The target is a zinc-ribbon domain-containing protein from Eubacterium.

Target sequence: MTKAAKGRRFLREESKDGIVNKKQKDHTYRGVLQEIKLQSIENSRGAPICQYVFVIRQKWRLNIFIFKGVLEHDLRQFFSPGDRVTHYKGFPIPVKRGSIGPLTVCMDCGQLVKSSAHSCPYCGCVIHLEG

Starting nanobody, numbered sequentially along the chain: QVQLQESGGGLVQAGGSLRLSCAASGSTFNILKTDWDRQAPGKQRELVATILWTDTANYADSVKGRFTISRDNAKNTVYLQMNSLKPEDTAVYYCNALQLTRRGELVDYWGQGTQVTVSS

All structures and binding effects described here are computed predictions, and none has been measured.

What does T50I+N96Q do to the starting nanobody, our first template? The pair is predicted to be very harmful, so the template stays. In CDR2, I50 keeps threonine's contact with target L62 and adds W60, while in CDR3, Q96 loses a faint contact with target K23. The binder also moves, and these small contact changes do not explain so large a setback.

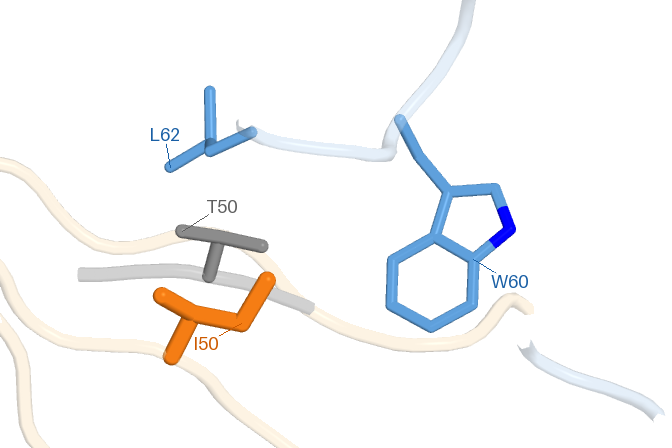
T50I near target W60 and L62, with the old side chain gray, the new one orange and target residues blue. Here and below, any dashes link polar atoms that lie close in one sampled model; some don't hold up in repeat predictions, and the text doesn't count them.

How does T54D+L106F+D108N fare? It is predicted to be very harmful and is dropped. In the template, CDR3's L106 rests against target I66, while T54 in CDR2 and D108 in CDR3 only graze target E35 and R8. The design cannot be placed reliably, though an aspartate near the target's glutamate is one plausible liability.

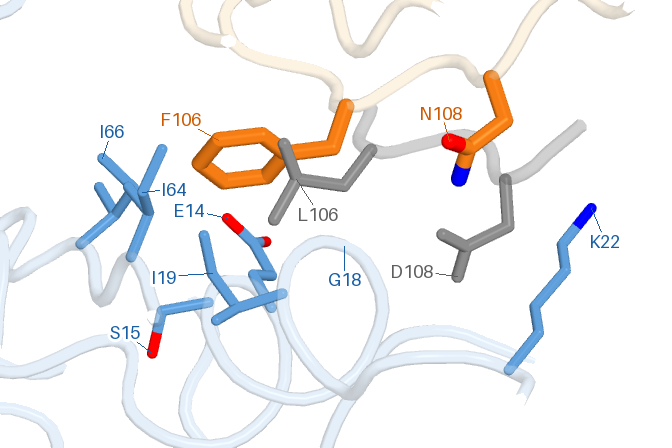
L106F+D108N, with target residues including K22, I64 and I66.

What about D35E+R103G? This pair is predicted to be helpful and becomes the template. In CDR1, position 35 trades a salt bridge with target K23 for a light touch on L62, and CDR3's position 103 loses slight contact with target K68. The binder resettles, and its K33 gains a hydrogen bond to the backbone of target L62. That bond may contribute, as may removing an arginine from beside a lysine.

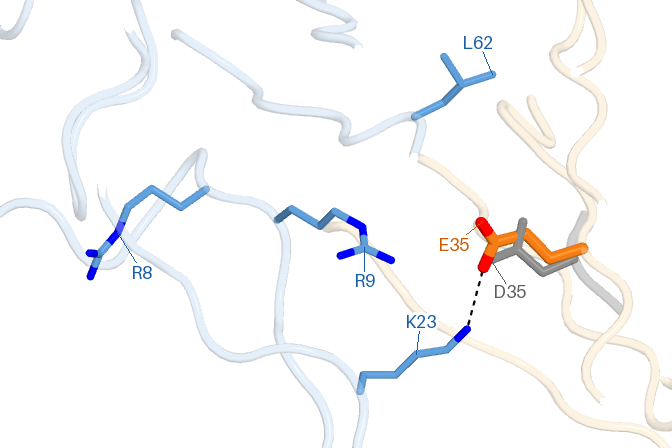
D35E, with target R8, R9, K23 and L62.

Where does E35N+T56L+L106G lead? It is predicted to be strongly harmful and is discarded. The binder's N35 makes no lasting contact, and CDR2's position 56 moves from target Q34 to L62. G106 gives up target I66 for a backbone hydrogen bond with E13. The binder's N30 gains hydrogen bonds to target K37 and Q39, but these may be poor compensation for the lost nonpolar contact.

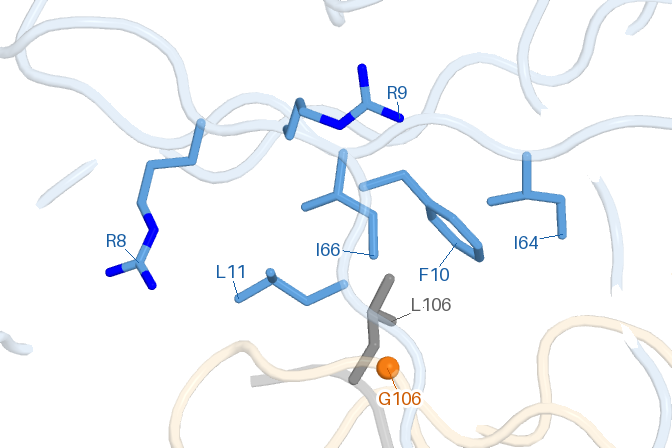
L106G, with target R8 to L11, I64 and I66.

What follows from K33Y+L100N+D108Y? The predicted effect is very harmful, leaving the template unchanged. CDR1's Y33 still meets target I64 but loses lysine's hydrogen bond to the L62 backbone. CDR3's N100 exchanges packing against target Q39 and I66 for a hydrogen bond to Q51, and Y108 finds no stable partner. The binder's L32 also leaves target V53 and I64, suggesting a looser hold on this hydrophobic surface.

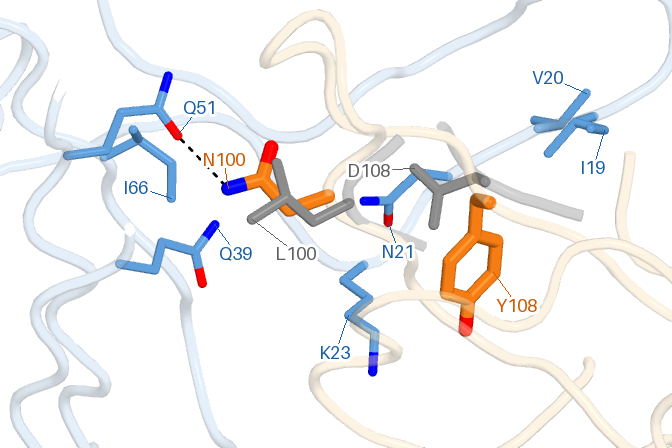
L100N+D108Y, with target residues including K23, Q39, Q51 and I66.

How does the template respond to L32S+T54D? These mutations are predicted to be very harmful and are not kept. CDR1's L32 lies against target V53 and I64, whereas the small, polar serine only brushes I64. T54 hydrogen-bonds to target E35, whereas aspartate puts one negative charge beside another. Lost packing and repulsion could both matter.

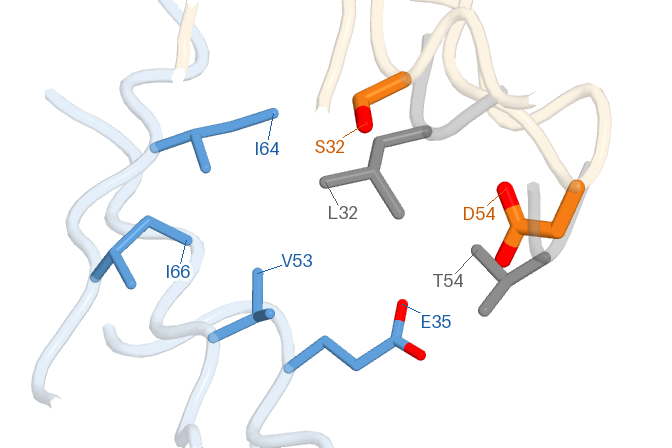
L32S+T54D, with target E35, V53, I64 and I66.

What happens with L52W+L98Y+L106P+D108E? The combination is predicted to be severely harmful and is set aside. It replaces leucines that cover target V55 and L62 (from CDR2's position 52), I64 (from CDR3's 98) and I66 (from 106). Bulky rings and a rigid proline may fit these sites poorly, but no dependable complex emerges to show it.

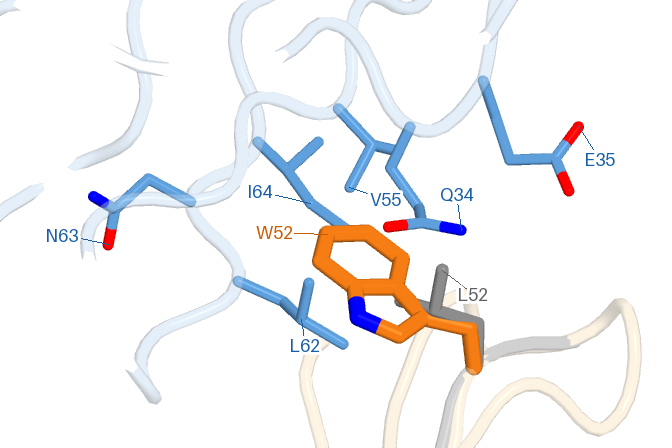
L52W laid onto the template's pose, with target residues including V55, L62 and I64.

And K33R+L98Y? This too is predicted to be very harmful, and the template stands. Both original side chains touch target I64, so enlarging them together might crowd it. That remains a guess, because the design's position on the target is uncertain.

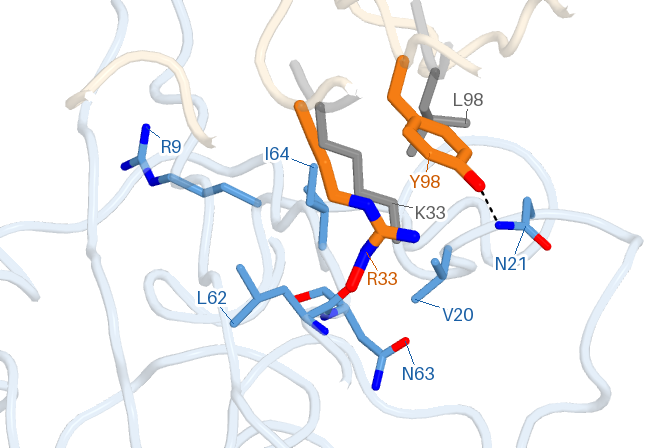
K33R+L98Y, with target residues including V20, L62 and I64.

What comes of L52I+T56N+N58L+Y59V, all in CDR2? The set is predicted to be helpful and is adopted as the template. I52 still covers target V55 and L62, N56 swaps contact with Q34 for a hydrogen bond to E35, and V59 remains at the edge of W60. L58 gives up hydrogen bonds to the target backbone but lies against R57 as well as W60 and L62. Elsewhere, the binder's E105 gains a salt bridge with target K68. No single mutation can take the credit.

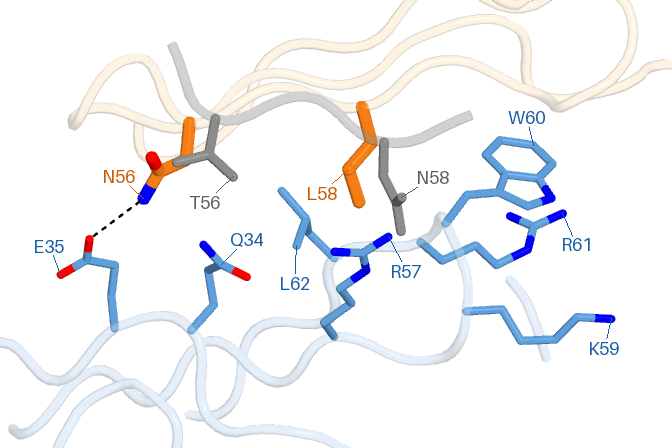
T56N+N58L, with target Q34, E35, R57 and K59 to L62.

What is the effect of L32F+K33Y+T54Y? It is predicted to be highly harmful, so none is retained. Aromatic rings replace side chains that meet target V53, I64, the L62 backbone and E35. They may be too bulky, although there is no trustworthy model of the complex to check.

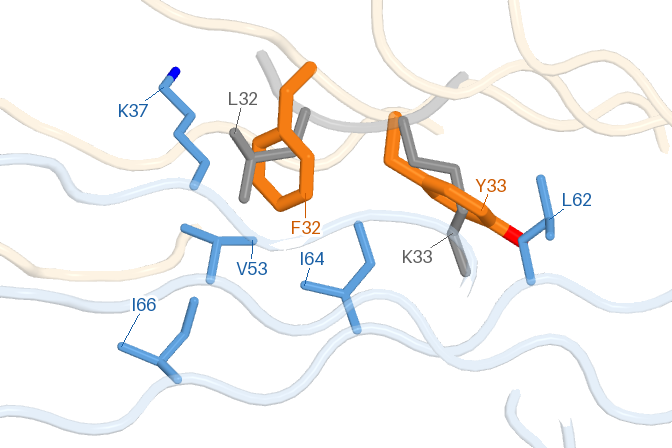
L32F+K33Y laid onto the template's pose, with target K37, V53, L62, I64 and I66.

How about L32Y+L58I+L98T+Y109R? This design is predicted to be harmful and does not replace the template. Y32 keeps target V53, reaches K37 and hydrogen-bonds to Q39, but leaves I64, which the shorter T98 hardly reaches. I58 keeps leucine's partners, and CDR3's position 109 stays unengaged. Thinner coverage of target I64 may be the cost, even though the binder's L106 now touches it.

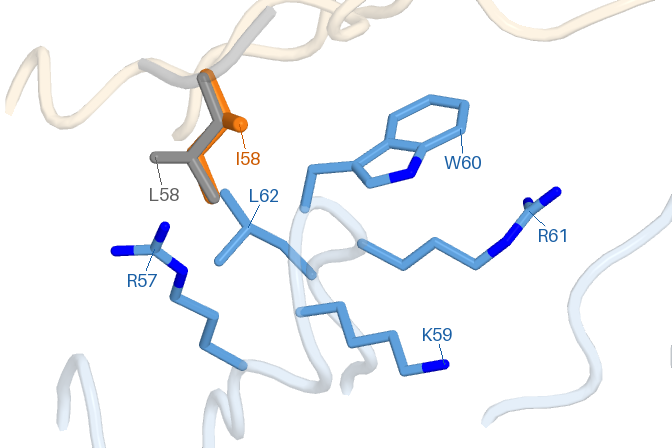
L58I, with target R57 and K59 to L62.

What does V59I+G103R+G104E+D108A bring? The prediction is very harmful, and the template is kept. CDR3's E104 gains contact with target I49 and a salt bridge and backbone hydrogen bond with K68. R103 skims target S44, A108 skims E13 and E14, and I59 loses touch with W60. As the binder moves, its K33 leaves target I64, A60 leaves W60 and E105 loses its bridge to K68. The new contacts appear to come at the expense of established ones.

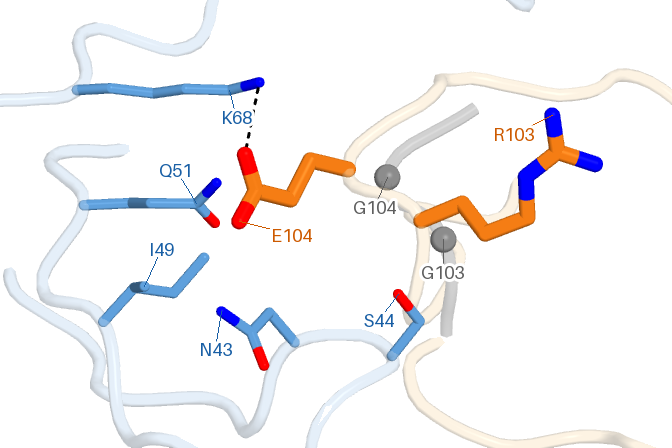
G103R+G104E, with target N43, S44, I49, Q51 and K68.

How does I52L+L58N+L106F compare? It is predicted to be very harmful and is rejected. Positions 52 and 58 return to their starting residues: L52 keeps the same partners, while N58 hydrogen-bonds to the backbone of target W60 but loses R57 and L62. F106 spans target I64 and I66, yet the binder's W53 slips off target V53 and its L100 off Q51. The larger ring may unsettle the fit, but the reversions could also contribute.

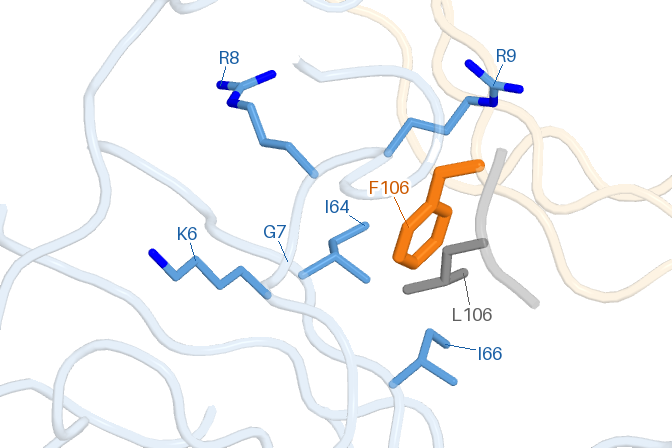
L106F, with target K6 to R9, I64 and I66.

What results from N56A+L58G+Y109V? These mutations are predicted to be helpful and go into the template. A56 trades the hydrogen bond to target E35 for contact with Q34, G58 only grazes W60, and V109 remains unengaged. The binder's A57 gains a backbone hydrogen bond to target R57, its T50 meets W60 and its L100 regains Q39, although E105's salt bridge is lost. Smaller side chains may let CDR2 settle closer, so leucine's packing at 58 seems dispensable.

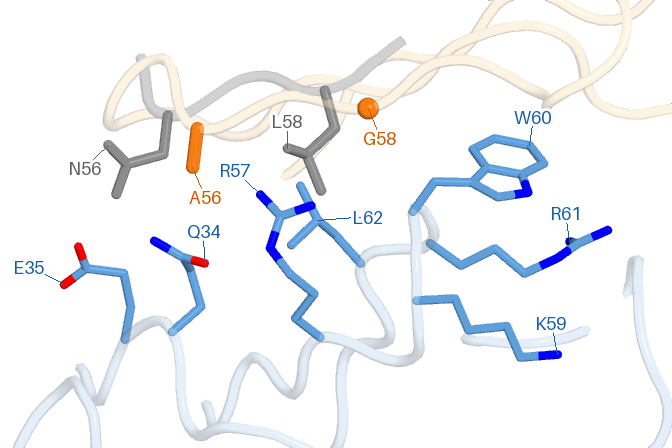
N56A+L58G, with target Q34, E35, R57 and K59 to L62.

What does K33W+L98Q+R102N do? It is predicted to be very harmful and is not carried forward. W33 touches target N21 and I64 but loses the hydrogen bond to the L62 backbone. Q98 keeps target V20 but leaves I64, and CDR3's N102 loses slight contact with Q39 and I41. The binder's L47 also leaves target R61, and its T50 leaves W60, suggesting that the disturbance spreads.

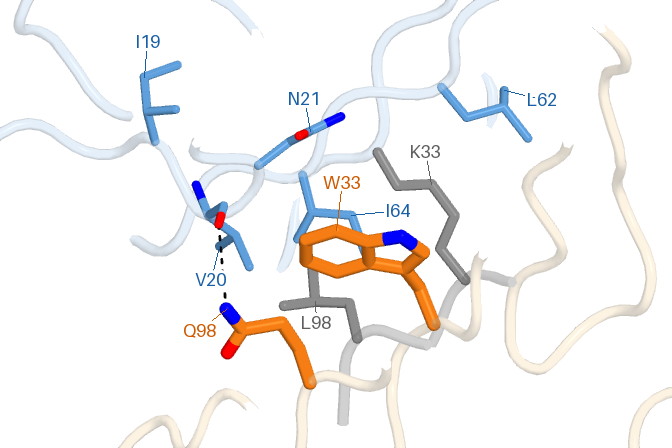
K33W+L98Q, with target I19, V20, N21, L62 and I64.

The best design carries D35E+L52I+T56A+N58G+Y59V+R103G+Y109V and is predicted to bind far better than the starting nanobody, with a confidently modelled interface.

Final sequence: QVQLQESGGGLVQAGGSLRLSCAASGSTFNILKTEWDRQAPGKQRELVATIIWTDAAGVADSVKGRFTISRDNAKNTVYLQMNSLKPEDTAVYYCNALQLTRGGELVDVWGQGTQVTVSS

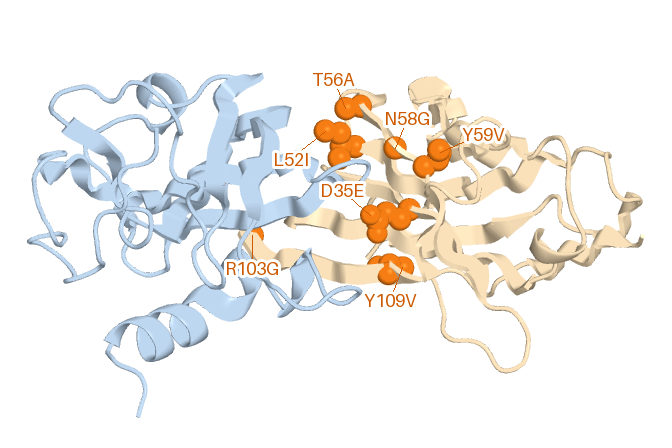
The whole final complex, with the target pale blue, the binder pale orange and side chains that differ from the start as orange spheres.

What does this target want from a binder? The predictions favor aliphatic side chains over the hydrophobic strand residues V53, V55, L62, I64 and I66, supplied by the binder's L32, I52, L98 and L106. The binder's W53 lies across target E35, K37, V53 and V55, its L100 meets Q39 and Q51, and its L47, T50 and A60 surround W60. Small residues at binder positions 56 and 58 suit this arrangement.

The favored polar contacts are the binder's K33 with the target L62 backbone, its N30 with target K37 and Q39, and its E35, D37 and N96 with target K23, both acids forming salt bridges in the final model.

The predictions argue against an acid at binder position 54, beside target E35, and against replacing K33 or swapping the leucines at 32, 98, 100 and 106 for aromatic, polar or very small residues. Because mutations always came in groups, these are patterns across designs, and no single substitution's effect is established.